Researcher: The target is a MarR-type helix-turn-helix protein from Sphingomonas: MFVEPRWDMLLDLYVARLKELKISVSSLCVAANIPTTTALRHIAELVQHGEIKRTPDPTDQRRAFLDLSDHTFARMNDWIDHCL

The starting design is this minibinder: HKSMSERFRERSEREMKEIRELLRELKEEDPSISDEQVRQNEETAALKYESYERIIEKAEKNGKELPPDVQRSIANLGEKQKEQIRKALAQ

In silico complex, binder last:
Amino acid sequence: MFVEPRWDMLLDLYVARLKELKISVSSLCVAANIPTTTALRHIAELVQHGEIKRTPDPTDQRRAFLDLSDHTFARMNDWIDHCL
Amino acid sequence: HKSMSERFRERSEREMKEIRELLRELKEEDPSISDEQVRQNEETAALKYESYERIIEKAEKNGKELPPDVQRSIANLGEKQKEQIRKALAQ
Repeated sequence: MFVEPRWDMLLDLYVARLKELKISVSSLCVAANIPTTTALRHIAELVQHGEIKRTPDPTDQRRAFLDLSDHTFARMNDWIDHCL
Repeated sequence: HKSMSERFRERSEREMKEIRELLRELKEEDPSISDEQVRQNEETAALKYESYERIIEKAEKNGKELPPDVQRSIANLGEKQKEQIRKALAQ
């Protein structure tokens, strides 16, 4: 479970949300510890499937932020409370 | 004595100091490395440690042991973060 790159990304976003931190696409790619092109592909898939949301930075259009969808955040809470 | 969570927090503080020192040294050696790159790498490393701290705290609260593959990832975390930083800032 925790060795899958997508799960690692969701966990990072989960913790960032708890801390009220905004995480950019580039920052999540750096944190992922996998090739950047692979990380970007996973991010695109997560956005497409509605698990995370991408929001442009209103102050810098070259940058986008990532956050869990509310549904995914709730599922992460349930998993952490139940399975750990 | 100290709980697993307390020991990991102490380890995290120590290893984040090492990471900040590494970032300082790399920027001194290569001035083309921007302050933004330094900040981003520090923040993503900190986020990774806090992610594992959350998992460890929850497992400890529930009296569960972490899976072996998670334990290995935690054991290697500091060296993996430093290696990632060196690769990310290499020319």

How does it sit?

Modeller: Every structure and binding outcome here is predicted, and none is measured. The binder's second helix supplies most contacts. Its Lys48 forms salt bridges with target Asp8 and Asp12, while Leu47, Ser51 and Ile55 lie against the target helix bearing Leu11 and Val15. Binder Gln40 and Thr44 meet the region around target Ser27, and Lys58, Asn62 and Lys64 reach the target's C-terminal end.

Researcher: What happens with Lys48Ala and Gln84Ser?

Modeller: Predicted binding is sharply reduced, with no reliable pose, so the start remains the working design. Alanine cannot make Lys48's salt bridges, whereas binder Gln84 only grazed target Val30 and Asn33. The lost charge is the likelier cause, though the mutations come together.

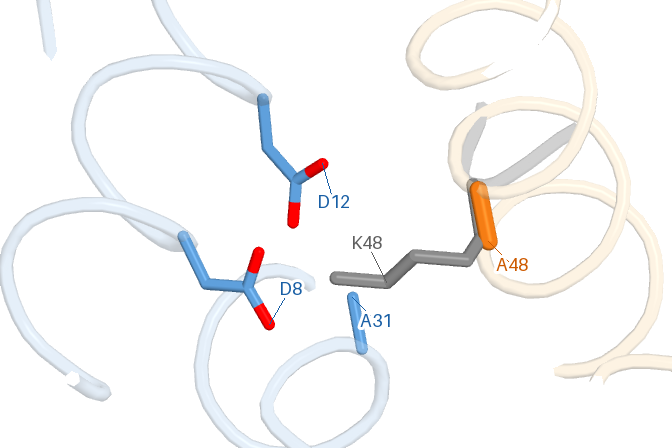
Lys48Ala laid onto the earlier pose, with the old side chain gray, the new one orange, and target Asp8, Asp12 and Ala31 blue. Each close-up shows one of several predicted models, with close polar atoms joined by dashes; the text counts only contacts that most of the models share.

Researcher: And Thr44Phe with Lys80His?

Modeller: They reduce predicted binding. Thr44 rested on target Ser27, Val30 and Ala31; phenylalanine instead touches Asp12, Ile23 and Ala31. His80 settles against target Asn33, but the pose shifts and binder Gln40 loses its hydrogen bonds. The ring may be too bulky here.

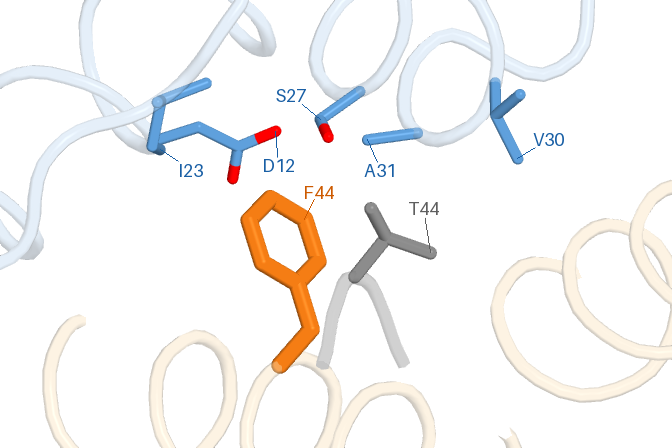
Thr44Phe beside target Asp12, Ile23, Ser27, Val30 and Ala31.

Researcher: What about Lys48Arg and Lys64Leu?

Modeller: Predicted binding is greatly reduced, and no dependable pose emerges. Arginine keeps the charge, but its broad tip may fit poorly by target Asp8 and Asp12. Leucine also replaces the loop lysine that lay against target Leu84, so either could be responsible.

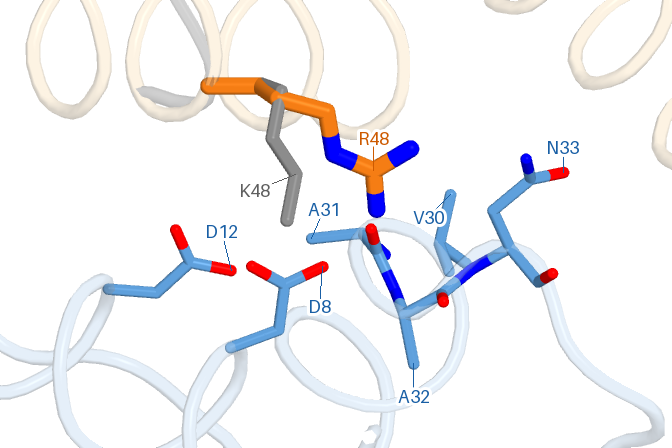
Lys48Arg laid onto the earlier pose, near target Asp8, Asp12 and Ala31.

Researcher: How do Tyr52Trp and Ala59Gly fare?

Modeller: Predicted binding is heavily reduced, leaving the placement uncertain. Tyr52 only brushed target Asp8, and Ala59 target Leu84, so lost contacts explain little. Tryptophan might crowd the interface, or glycine might loosen the helix.

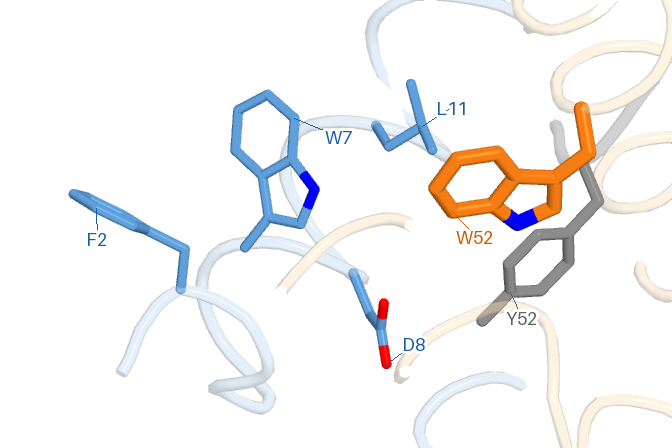
Tyr52Trp near target Phe2, Trp7, Asp8 and Leu11.

Researcher: What does Val70Phe do alone?

Modeller: It reduces predicted binding drastically, and no convincing pose remains. Val70, on the binder's third helix, lay against target Phe2. There may be no room for a larger side chain.

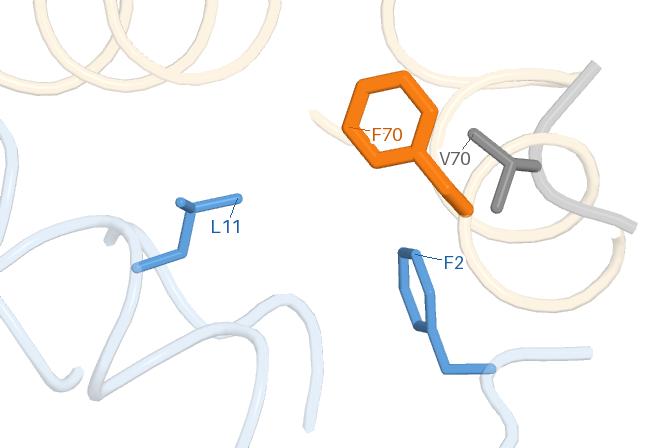
Val70Phe near target Phe2 and Leu11.

Researcher: And Gln40Asp?

Modeller: Predicted binding is reduced, so the working design is still the start. Gln40 hydrogen-bonded to target Ser26 and Ser27, while the shorter aspartate holds no steady contact in this setting. A new hydrogen bond from binder Tyr52 to target Asp8 apparently does not compensate.

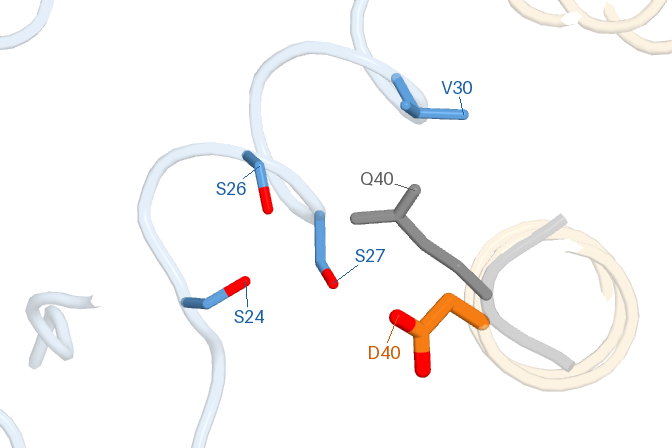
Gln40Asp near target Ser24, Ser26, Ser27 and Val30.

Researcher: What comes of Arg54Phe with Lys64Arg?

Modeller: Predicted binding is improved, and both enter the working design. Arg54 hardly met the target, but phenylalanine covers its Tyr14, Val15, Leu18 and Ile80, a hydrophobic patch suited to a ring. Arg64 keeps the contact with target Leu84 and adds hydrogen bonds to the backbone of His82 and Cys83. Either may help, although binder Lys58 loses its salt bridge to target Asp81.

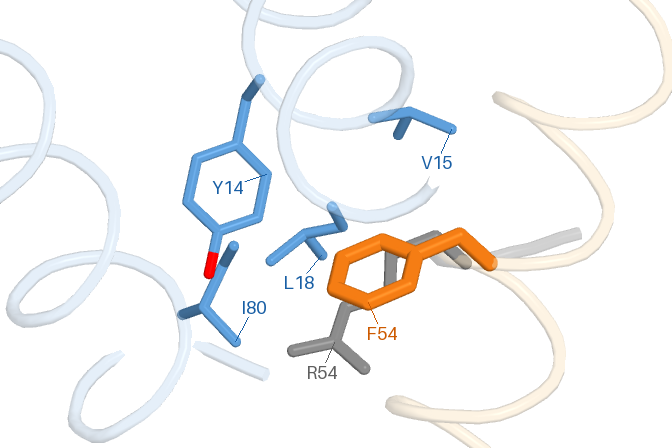
Arg54Phe beside target Tyr14, Val15, Leu18 and Ile80.

Researcher: How about Arg39Trp and Leu47Met?

Modeller: They leave predicted binding essentially unchanged and are not kept. Neither residue at binder position 39 holds a target contact. Methionine retains leucine's contacts with target Asp12 and Ile23 but loses Ala16, so a similar nonpolar chain seems acceptable.

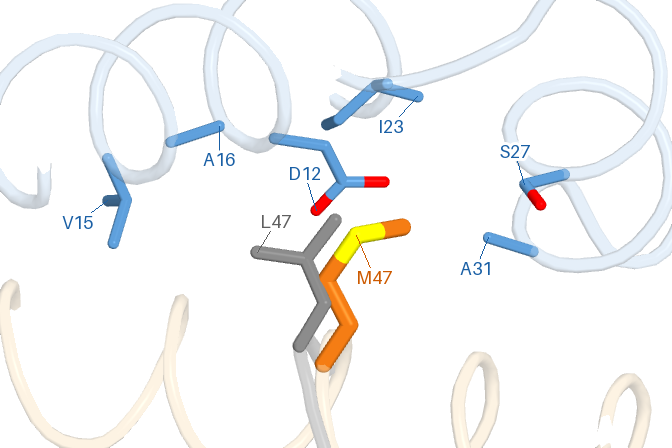
Leu47Met near target Asp12, Ala16 and Ile23.

Researcher: And Phe54Val with Arg64Phe?

Modeller: Predicted binding is severely reduced, without a trustworthy pose. Valine is probably too short to span the target patch from Tyr14 to Ile80, and a phenylalanine side chain cannot replace Arg64's hydrogen bonds. Their shares of the loss cannot be separated.

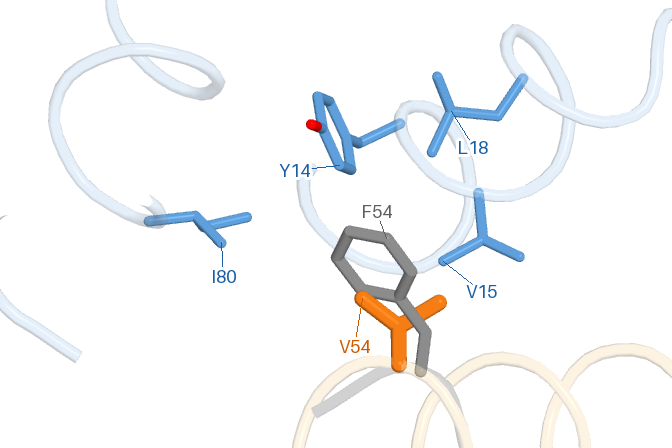
Phe54Val near target Tyr14, Val15, Leu18 and Ile80.

Researcher: What do Lys48Trp and Lys82Ile do?

Modeller: Again predicted binding is greatly reduced and the pose is unresolved. Binder Lys82 had no lasting target contact, which points toward position 48. There, a large neutral ring replaces the charge paired with target Asp8 and Asp12.

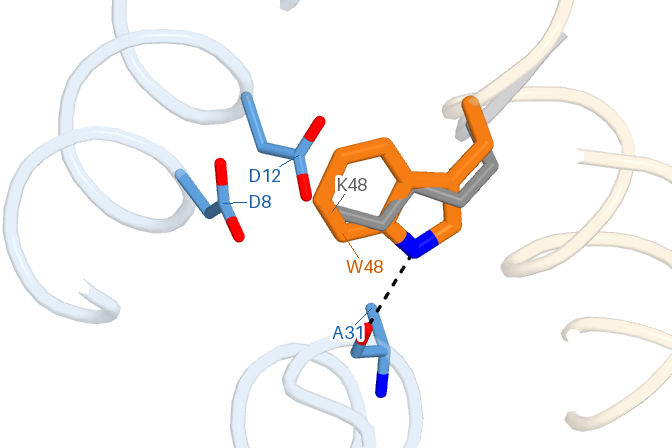
Lys48Trp near target Asp8, Asp12 and Ala31.

Researcher: What about Leu47Tyr and Glu50Met?

Modeller: The pair reduces predicted binding. Tyrosine keeps target Ile23 but loses Asp12 and Ala16, and binder Gln40 lets go of target Ser27. Met50 adds target Val15 and Leu21 to its Lys19 contact, yet gives up a charge complementary to that lysine. More hydrophobic contact does not guarantee a gain.

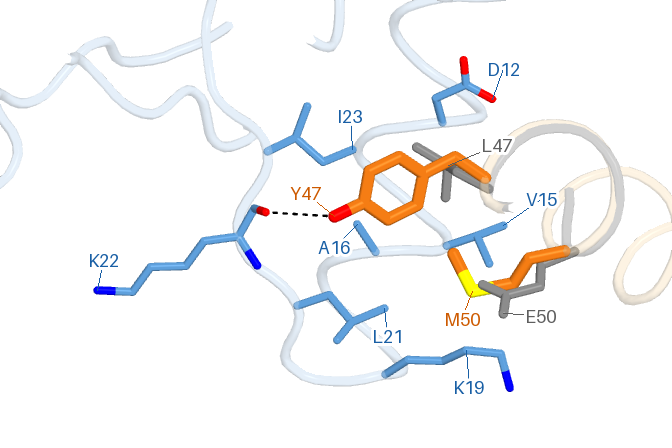
Leu47Tyr and Glu50Met near target Asp12, Val15, Lys19, Leu21 and Ile23.

Researcher: And Arg39Leu with Ile55Leu?

Modeller: Predicted binding is improved, so both are carried forward. The contacts do not explain it: binder position 39 still has no steady partner, and Leu55 touches target Leu11 and Leu84 just as isoleucine did. Leucine's greater preference for helices could contribute.

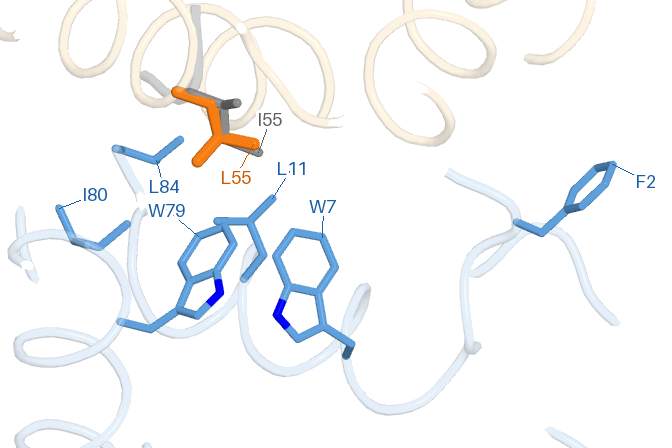
Ile55Leu near target Leu11, Ile80 and Leu84.

Researcher: What does Thr44Gly do?

Modeller: This mutation improves predicted binding and joins the working design. Glycine only skims target Ser27, Val30 and Ala31, where threonine sat firmly. Binder Gln40 now reaches target Ser27 through its backbone, and binder Gln81 gains a hydrogen bond to target Asn33. Removing the side chain may let the helices settle together, consistent with the earlier loss involving Phe44.

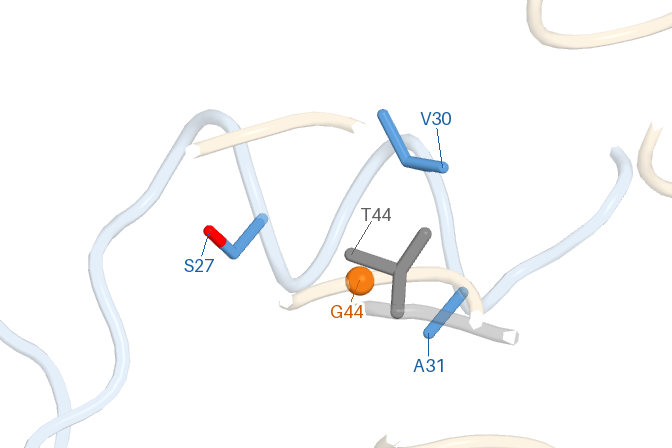
Thr44Gly beside target Ser27, Val30 and Ala31.

Researcher: How do Ser51Ile and Leu55Ile fare?

Modeller: Predicted binding is steeply reduced, with no credible pose. Earlier designs accommodated Ile55 against target Leu11, so suspicion falls on position 51. Serine fitted against target Leu11 and hydrogen-bonded to Asp12; isoleucine is bulkier and lacks the hydroxyl.

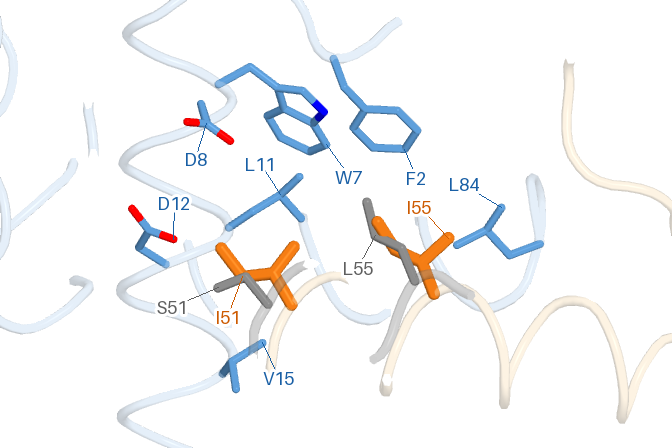
Ser51Ile and Leu55Ile near target Leu11, Asp12, Val15 and Leu84.

Researcher: And Phe54Met with Lys58Arg?

Modeller: Predicted binding is about the same, so the working design stands. Methionine covers target Tyr14, Val15 and Ile80 but misses Leu18. Arg58 keeps lysine's contacts and adds a salt bridge to target Asp81. A loss and a gain may cancel, or both may be minor.

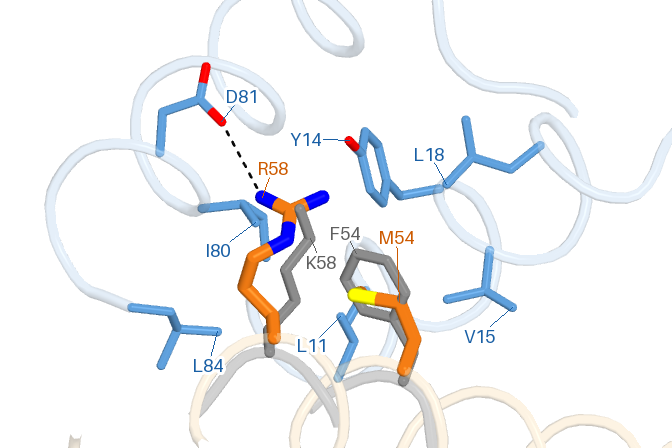
Phe54Met and Lys58Arg near target Tyr14, Val15, Leu18, Ile80 and Asp81.

Researcher: What about Leu47Ile and Lys48Asn?

Modeller: Predicted binding is effectively unchanged, and neither is adopted. Asn48 gives up the salt bridges but hydrogen-bonds to target Asn33 and the Ala31 backbone. Ile47 trades target Ala16 for Ser27 and Ala31. The charge at binder position 48 is therefore dispensable here, perhaps because other contacts replace it.

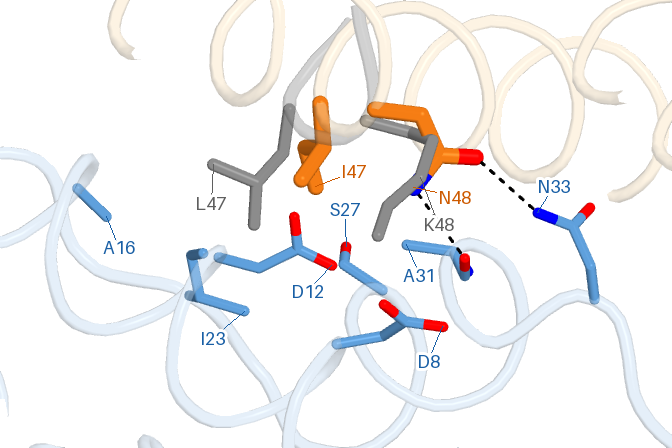
Leu47Ile and Lys48Asn near target Asp8, Asp12, Ile23, Ala31 and Asn33.

Researcher: And Gln40Asp with Asn62Tyr?

Modeller: Together they improve predicted binding, and both are kept. Asp40 touches target Ser26 without glutamine's hydrogen bonds, while Tyr62 loses asparagine's bond to the target Leu84 backbone and only grazes that area. The gain may arise elsewhere: binder Lys48 and Asp69 bond to the backbone of target Asp8 and Val3 respectively, and binder Val70 meets target Trp7. Gln40Asp alone was unfavorable earlier, so its partner or the intervening mutations probably matter.

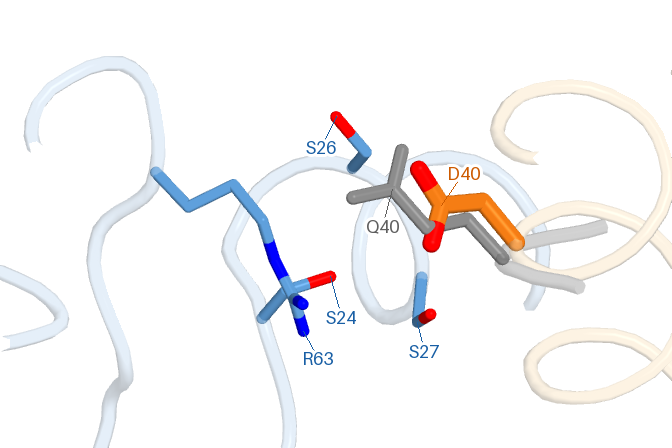
Gln40Asp near target Ser24, Ser26, Ser27 and Arg63.

Researcher: Which design is best overall?

Modeller: The one from that step. It carries Arg39Leu, Gln40Asp, Thr44Gly, Arg54Phe, Ile55Leu, Asn62Tyr and Lys64Arg, with a confidently modelled interface and predicted binding greatly improved over the start: HKSMSERFRERSEREMKEIRELLRELKEEDPSISDEQVLDNEEGAALKYESYEFLIEKAEKYGRELPPDVQRSIANLGEKQKEQIRKALAQ

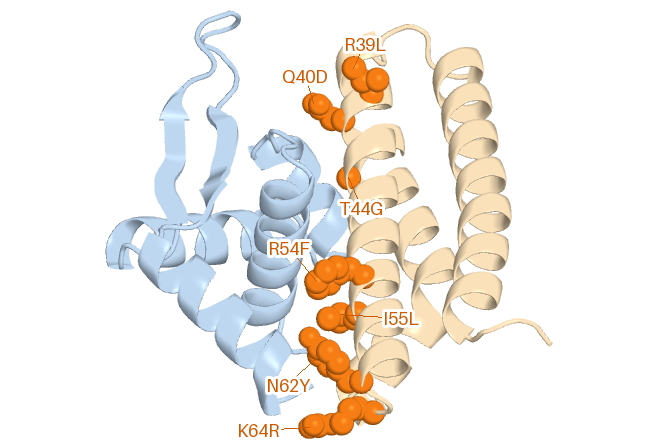
The final complex, with the target pale blue, the binder pale orange and side chains that differ from the start as orange spheres.

Researcher: What does this target want from a binder?

Modeller: The predictions favor a helix with a sizeable hydrophobic residue at 54, phenylalanine or methionine, over target Tyr14, Val15 and Ile80. They favor leucine at 55 against target Leu11 and a medium nonpolar chain at 47 against target Ile23. Binder position 48 suits lysine facing target Asp8 and Asp12, or a polar residue with other partners. Small residues suit the close approaches: glycine at 44, and serine at 51 bonding to target Asp12. Arginine at 64 can bond to the target's C-terminal backbone.

The predictions disfavor phenylalanine at 70 and, less certainly because those mutations came paired, rings at 44, 47, 48 and 64, tryptophan at 52, isoleucine at 51 and valine at 54.